This site offers a binder few large hydrophobic side chains to grip. It centres on a loop of mostly small residues, with exposed backbone and acidic groups in and around it, so a partner has to fit closely while compensating polar atoms for the water they lose. The target is a stress-response A/B barrel domain-containing protein from Actinomycetes, and the binder is a 121-residue nanobody. All structures and binding effects here are computed, not measured.

Target sequence: MLEHYVLFAAAEGRDADLETALAEFTDAIAGDCAALHEISWGRNINPSGLQRGFGHGCLARLDDDGLSQYWDHPAHQRLLGQLDELCSERFAMDHHSGIATAATNLETPTTRSTR

Starting nanobody: QWQLVESGGGLVQAGGSLRLSCTASGFTVRNYAVGWYRQTAGNEREWVAWIYRSGSIFYADSVKGRFTISRDNAKNTVYLQMNSLKPEDTAVYYCAAKSYNRRIYKTYTYWGQGTPVTVSS

A model of the two together, with the target as the first chain:
């Protein structure tokens, strides 16, 4: 799995517009991109004060080689076209998931996937 | 109940062609993202060809120019035309469909049972 994170700092006065764009984006790409297993977005509710101006985030869980399909998807291209106006700053991070536990090497989805 | 049934797998010599079919029941393929994965022994399933809900098509680099995905909405069927087959294309091929239920915020992937393809050298 590839864990793809983006944090957003909304431009002044644009929080609601950014939330609308993220909601429309996730609605359009959820269940549409083959390489995409899970996607969520939300407000940064971290209480610690370490937000550094990033008020929103989006997390996508992809196939290890799935980023190109995700980027190619029309909904993602539309979002990219909006973000320069809606955001003052963005931060992106990708890492591979390699988590194994003593009990869990058995239980990946096989025939049906829900969140 | 959503079902996907693959057919058309078999044994073929390298350089040959094979056409896979996937007939859907319980839903209309035109309204959903659909496509093909494959799996070799000891590996995870990998996507090979995909049709977005919009109708746009995306291929894995390993099959571009050799494989063609299509759908026939009247027959509720998705096809994978595989040309210039290589021994490394040997795999179990799975038809898949994805859906999203906005009311309950859930995504679903529906799998066929798979059709084996063997490409001999």
């Amino acid at each position: 799995m590839l864990e793809h994170y983006v944090l957003f700092a909304a431009a002044e006065g644009r929080d609601a517009d950014l939330e609308t764009a993220l909601a429309e984006f996730t609605d359009a790409i959820a269940g549409d991109c083959a390489a995409l297993h899970e996607i969520s977005w939300g407000r940064n509710i971290n209480p610690s004060g370490l937000q550094r101006g990033f008020g929103h985030g989006c997390l996508a869980r992809l196939d290890d080689d799935g980023l190109s399909q995700y980027w190619d998807h029309p909904a993602h291209q539309r979002l990219l076209g909006q973000l320069d106006e809606l955001c003052s700053e963005r931060f992106a991070m990708d890492h591979h998931s390699g988590i194994a536990t003593a009990a869990t090497n058995l239980e990946t989805p096989t025939t049906r996937s829900t969140r | 109940q959503w079902q996907l049934v693959e057919s058309g797998g078999g044994l073929v010599q390298a350089g040959g062609s094979l056409r896979l079919s996937c007939t859907a029941s319980g839903f209309t393929v035109r309204n959903y993202a659909v496509g093909w994965y494959r799996q070799t022994a000891g590996n995870e399933r990998e996507w090979v060809a995909w049709i977005y809900r919009s109708g746009s098509i995306f291929y894995a680099d390993s099959v571009k120019g050799r494989f063609t995905i299509s759908r026939d909405n009247a027959k509720n069927t998705v096809y994978l035309q595989m040309n210039s087959l290589k021994p490394e294309d040997t795999a179990v091929y799975y038809c898949a469909a994805k859906s999203y239920n906005r009311r309950i915020y859930k995504t679903y992937t529906y799998w066929g049972q798979g059709t084996p393809v063997t490409v001999s050298s």

Numbering is sequential along each chain and follows no antibody scheme. Each candidate is built on the working design, the best so far, and compared with it.

## Candidate 1: Y100S

Put simply, Y100S is predicted to make the binder stick less tightly. In CDR3, Tyr100 lies against target Asp27 and Ala30 and hydrogen-bonds to Asp27. Serine keeps only the Ala30 contact, probably for lack of reach, and new contacts elsewhere do not appear to compensate. Tyr100 stays.

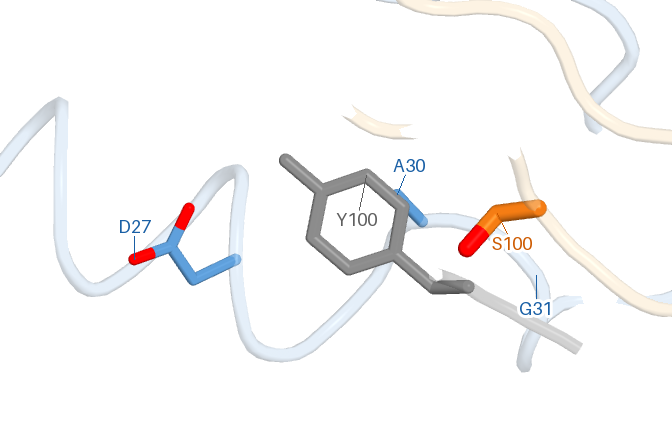
Y100S beside target Asp27, Ala30 and Gly31, with the old side chain gray, the new one orange and target residues blue. Throughout, dashed lines are the polar contacts of just the one model drawn; the text follows the consensus of the predictions, so the two can differ.

## Candidate 2: T107I

There is reason to expect that T107I strengthens binding. Thr107 in CDR3 only grazes the target, whereas isoleucine settles against target Ala30, Leu36 and His37. A larger, nonpolar side chain plausibly fills this patch better. This becomes the working design.

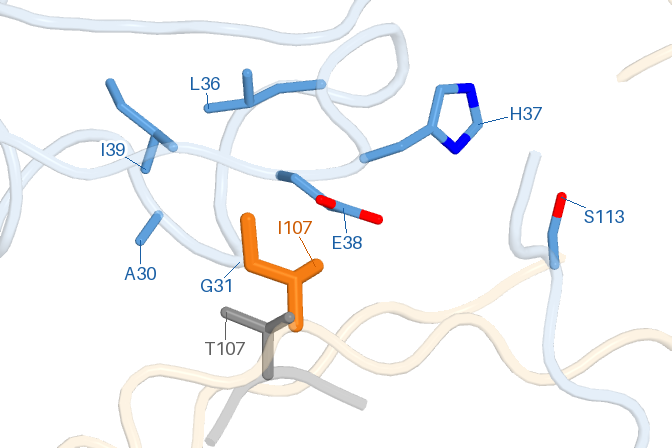
T107I near target Ala30, Leu36 and His37.

## Candidate 3: Y52T, R53K

Following Y52T and R53K in CDR2, the modelled complex shows improved binding. Thr52 keeps target Asp32 but gives up His73 and Pro74. Lys53 retains packing and a backbone hydrogen bond with target Asp32, losing arginine's salt bridge and its bonds to the backbone of Ala28, Ala30 and Gly31. The binder shifts, and these losses do not explain the gain. Both edits carry forward.

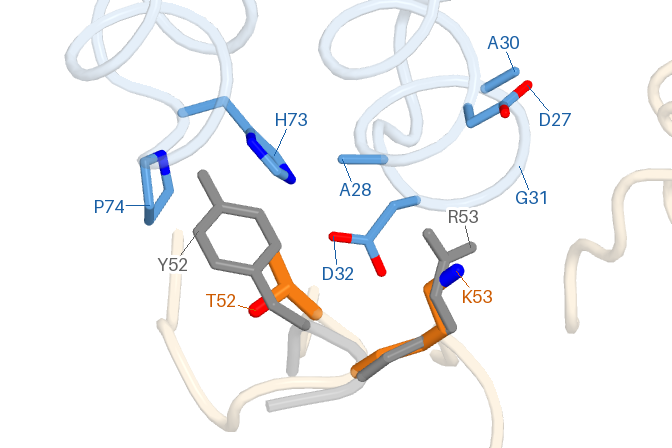
Y52T and R53K around target Asp32, His73 and Pro74.

## Candidate 4: A33E, K98W

The predicted affinity of the A33E, K98W variant comes out far behind the working design, with no reliable bound structure. Glutamate in CDR1 may repel target Asp32, which Ala33 touches. Tryptophan in CDR3 replaces a lysine that hydrogen-bonds to the backbone of target Leu36. Either could be responsible, and neither is kept.

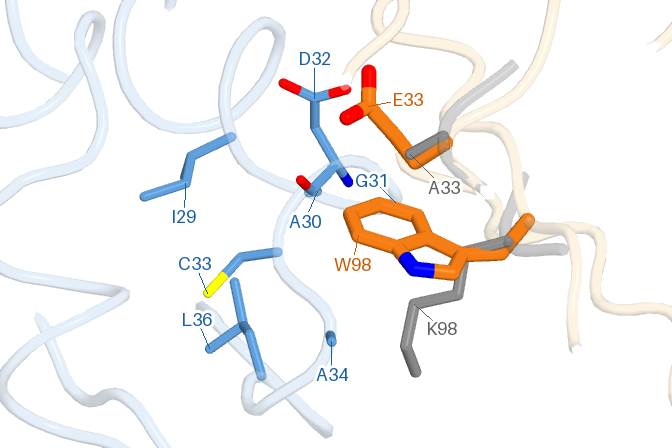
A33E and K98W laid onto the earlier design's pose, near target Asp32 and Leu36.

## Candidate 5: S56F, S99N

After S56F and S99N, the binder is expected to hold on about as tightly as the working design. Phe56 in CDR2 rests on target Pro74, which serine only brushed, but brings no evident net benefit. Position 99 in CDR3 still skims target Gly31. Both serines stay.

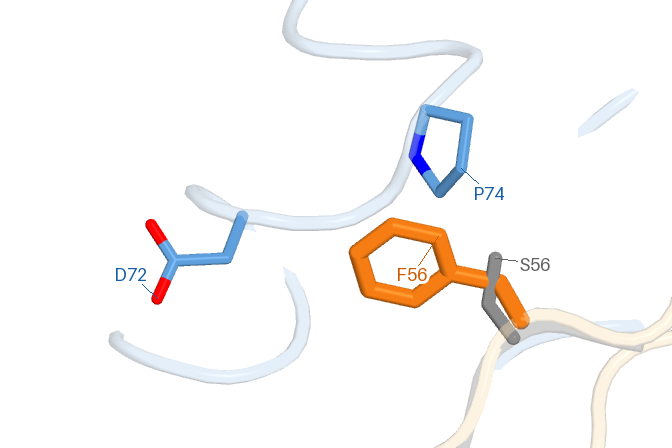
S56F near target Asp72 and Pro74.

## Candidate 6: S99T, Y108H

In short, S99T and Y108H leave predicted binding much as before. Thr99, like serine, hardly meets target Gly31, and neither residue at binder position 108 engages the target consistently. These CDR3 edits seem peripheral and are not kept.

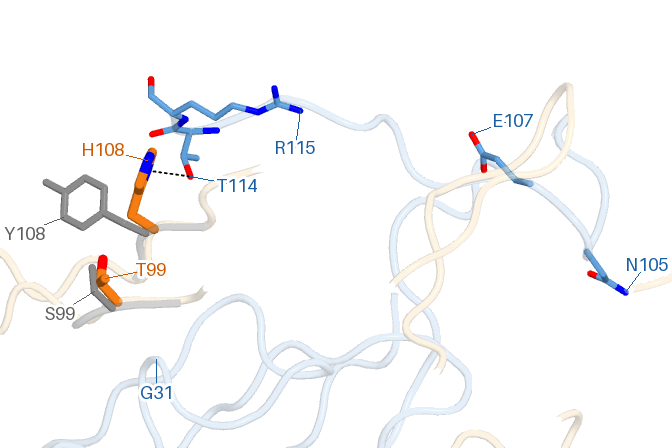
S99T and Y108H with target Gly31, Thr114 and Arg115.

## Candidate 7: I107Y

I107Y can be expected to make binding much weaker. Tyrosine keeps target Ala30, reaches Glu38 and hydrogen-bonds to the Ile39 backbone, but leaves Gly31 and Leu36. The binder moves, and its Lys98 loses target Cys33. The ring may be too bulky for this patch, so Ile107 stays.

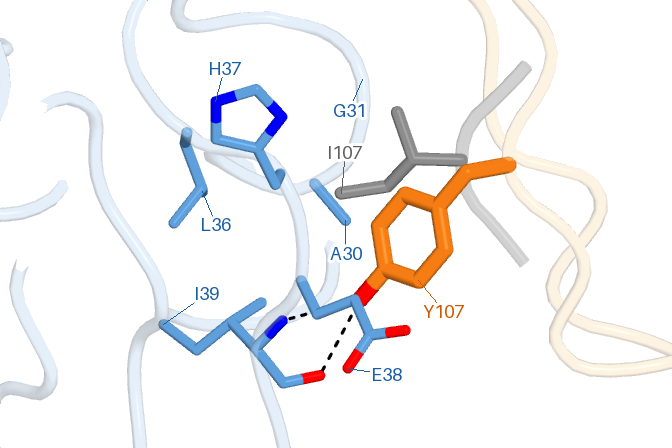
I107Y near target Ala30, Leu36, Glu38 and Ile39.

## Candidate 8: F58L, Y100G, I107R

Following F58L, Y100G and I107R, computed binding is severely impaired, and no dependable pose emerges. The edits remove the rings lying on target Gln69 and Asp72 (Phe58, CDR2) and Ala30 (Tyr100), and put a charge where isoleucine met target Leu36. Their effects cannot be separated, and all are dropped.

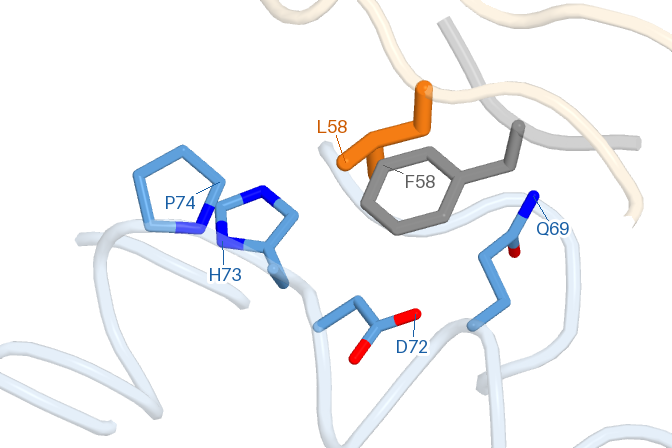
F58L near target Gln69 and Asp72.

## Candidate 9: A33N, Y100M, I107D

With A33N, Y100M and I107D, predicted affinity falls far behind, and the binder's placement is uncertain. Asp107 would bring charge to a nonpolar contact, Asn33 might crowd target Asp32, and Met100 replaces the ring on target Ala30. Any could contribute, and none is kept.

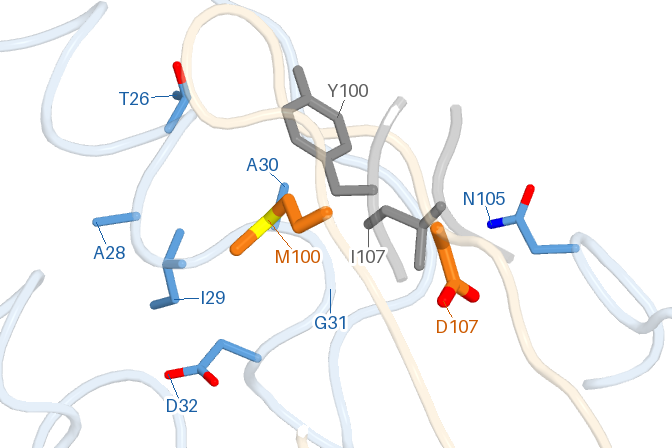
I107D and Y100M laid onto the earlier design's pose, near target Ala30, Gly31 and Asp32.

## Candidate 10: S56R, F58L, S99Y

After S56R, F58L and S99Y, the modelled binder holds on more loosely. Arg56 reaches target Pro74, and Tyr99 remains marginal at Gly31. Leu58 gives up phenylalanine's packing against target Gln69 and Asp72, a possible cost, though the whole binder also shifts. The working design stands.

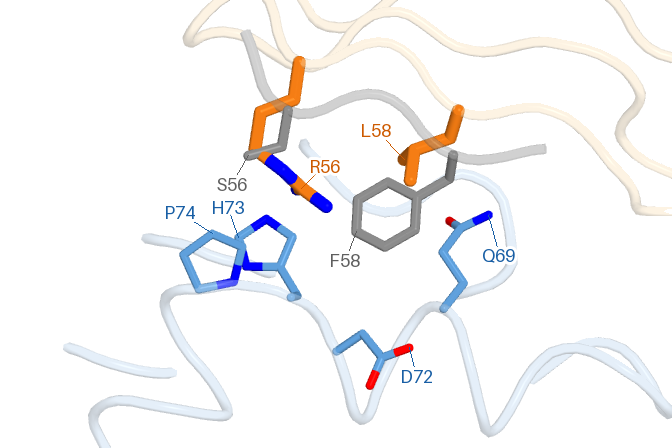
F58L and S56R near target Gln69, Asp72 and Pro74.

## Candidate 11: I107P

Put simply, I107P loosens the predicted grip. Proline keeps target Ala30 but loses Gly31 and Leu36 as the binder repositions. Its ring probably covers less of the patch and may constrain CDR3. Ile107 stays.

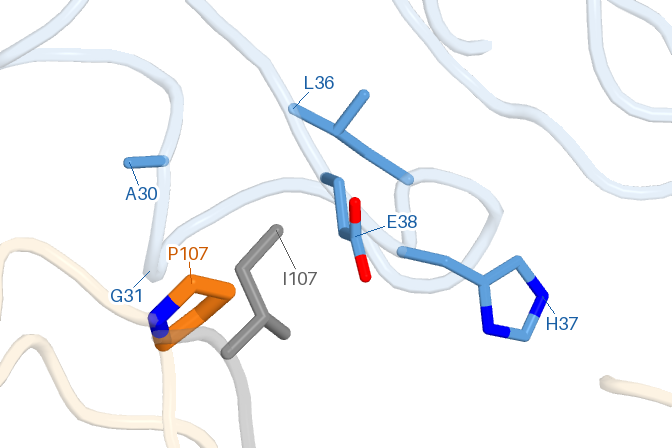
I107P near target Ala30, Gly31 and Leu36.

## Candidate 12: W50V

There is reason to expect weaker binding from W50V. Trp50 in CDR2 lies against target Ala34 and hydrogen-bonds to the Asp32 backbone. Valine still touches Ala34 but has no side-chain donor, suggesting that the indole NH, and perhaps the ring's bulk, helps seat the binder. Trp50 stays.

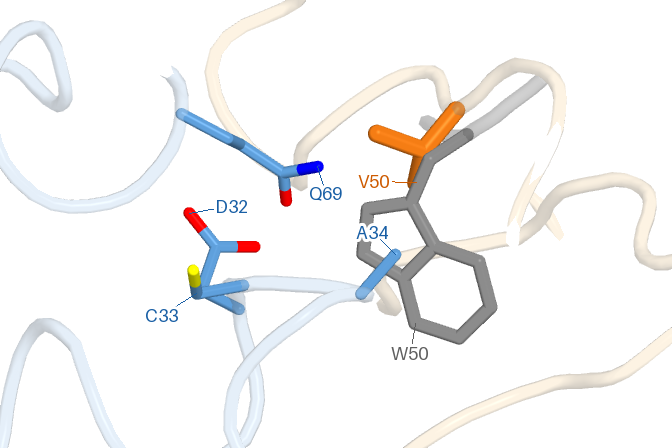
W50V beside target Asp32 and Ala34.

## Candidate 13: T52Y, F58V, Y105R

Following T52Y, F58V and Y105R, the complex shows improved predicted binding. The restored Tyr52 touches target His73 as well as Asp32, while Val58 only brushes Gln69. In CDR3, Arg105 hydrogen-bonds to the backbone of target Trp41, where tyrosine had no lasting contact. In the shifted pose, binder Ile107 gains target His37 and Glu38, although framework Glu44 nears the like-charged target Asp64. No edit can be credited alone, and all three enter the working design.

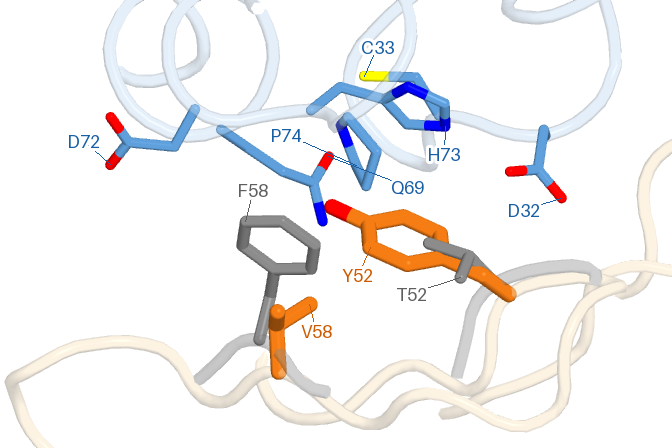
T52Y and F58V near target Asp32, Gln69 and His73.

## Candidate 14: A33Y

The computed affinity of the A33Y variant trails far behind, with no trustworthy bound arrangement. Ala33 sits directly against target Asp32, and there is probably no room for a ring. Alanine stays.

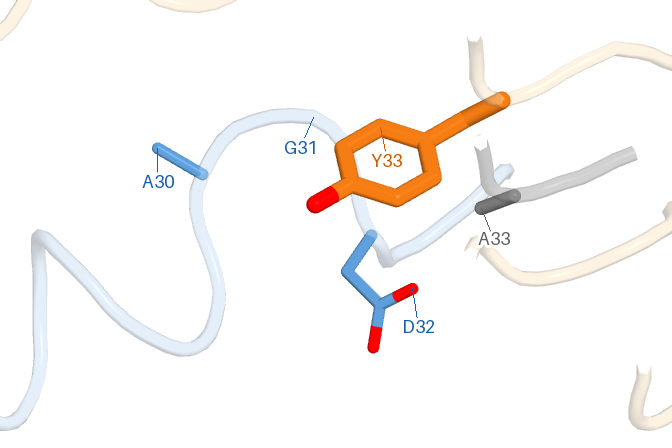
A33Y beside target Ala30, Gly31 and Asp32.

## Candidate 15: Y52F, R105P

After Y52F and R105P, the binder is predicted to hold on far more loosely. Phe52 keeps target Asp32 and His73 and adds Gln69, while Pro105 loses the bond to target Trp41. Proline seems the likelier cause, but the missing tyrosine hydroxyl is not tested separately. Neither edit is kept.

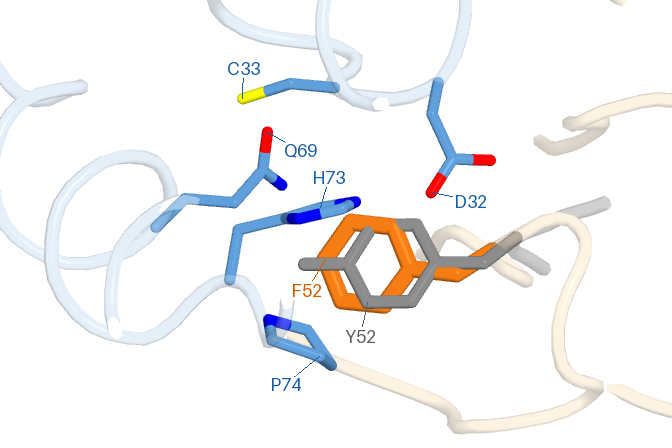
Y52F near target Asp32, Gln69 and His73.

## Candidate 16: K98M, S99L

In short, K98M and S99L make the modelled binder stick much less tightly. Methionine preserves lysine's packing along target Gly31, Cys33 and Ala34 but loses the hydrogen bond to the Leu36 backbone. Leu99 has no stable contact, and binder Ile107 loses target Leu36 and Glu38. This points to lysine's charged tip without isolating it. Both edits are dropped.

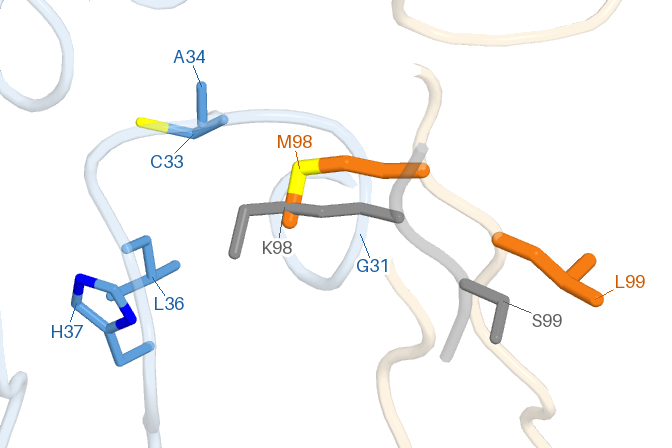
K98M and S99L near target Gly31, Cys33, Ala34 and Leu36.

## Candidate 17: S99I, I107F

S99I and I107F together are expected to weaken binding greatly. Ile99 still only skims target Gly31, while Phe107 keeps isoleucine's contacts and adds target Gly31 and Ile39. The contacts do not explain the loss, though the resemblance to I107Y suggests that a ring fits poorly here. The working design stands.

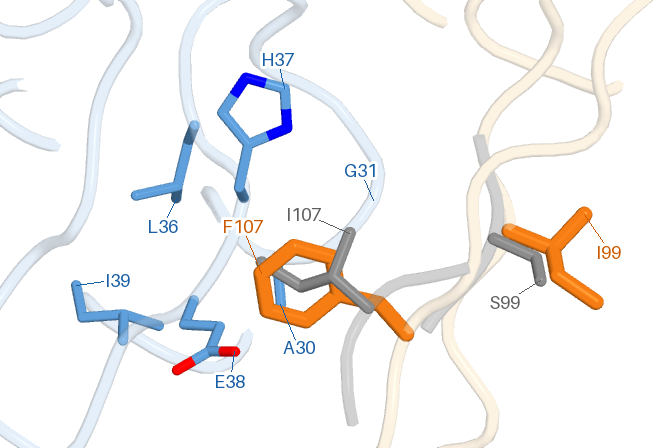
I107F and S99I near target Gly31, Leu36 and Ile39.

## Candidate 18: Y52N, Y100V, I107V

Following Y52N, Y100V and I107V, predicted binding is greatly impaired, and no reliable complex is found. Each edit shrinks a side chain that lay against the target, around Asp32, Ala30 and Leu36 respectively. Cumulative loss of packing is a plausible cause. None is kept.

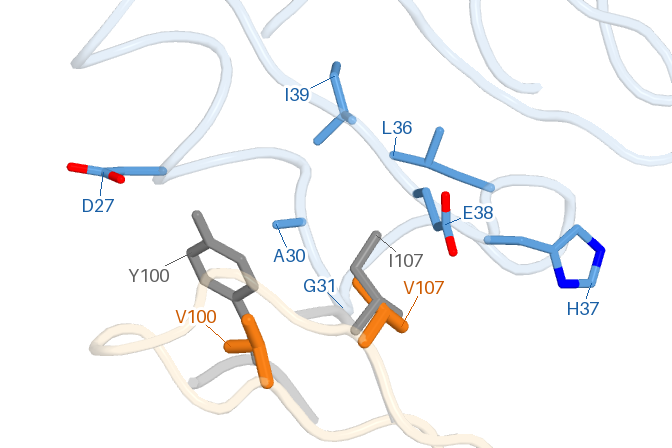
I107V and Y100V near target Asp27, Ala30 and Leu36.

## The final design

Candidate 13 is the best overall. It differs from the start by R53K, F58V, Y105R and T107I, with far better predicted binding and a confidently modelled interface.

Final sequence: QWQLVESGGGLVQAGGSLRLSCTASGFTVRNYAVGWYRQTAGNEREWVAWIYKSGSIVYADSVKGRFTISRDNAKNTVYLQMNSLKPEDTAVYYCAAKSYNRRIRKIYTYWGQGTPVTVSS

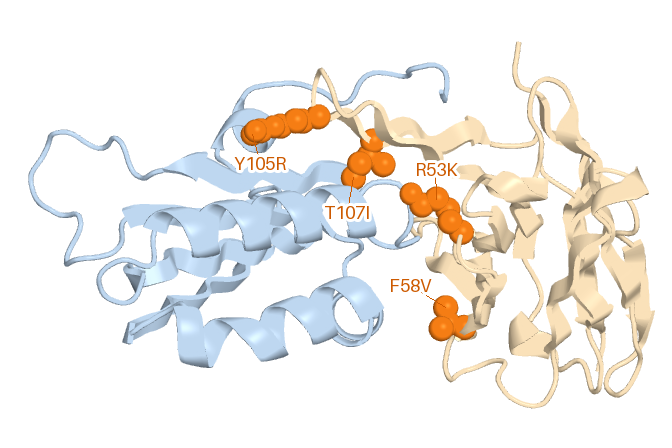
The final complex, with the target pale blue, the binder pale orange and side chains that differ from the start as orange spheres.

The predictions favor a binder that fits closely around the target's Ala30 to Leu36 loop and supplies hydrogen bonds to exposed backbone. Binder Tyr37, Trp50, Lys98 and Arg105 provide these to target Ala34, Asp32, Leu36 and Trp41, respectively. Single edits support a small alanine at binder position 33, tryptophan at 50, tyrosine at 100 and a branched, nonpolar isoleucine at 107. Support for Lys98 and Arg105, and for Tyr52 and Lys53 against target Asp32, comes only from combined edits.

Binder positions 56, 99 and 108 accept some changes without predicted gain, and 58 needs no ring in the final combination. The predictions argue against bulk at 33, aromatic rings or proline at 107 and, less certainly, charge at 107 or proline at 105. They favor keeping the donors at 50, 98 and 105, and they do not reward extra contact for its own sake.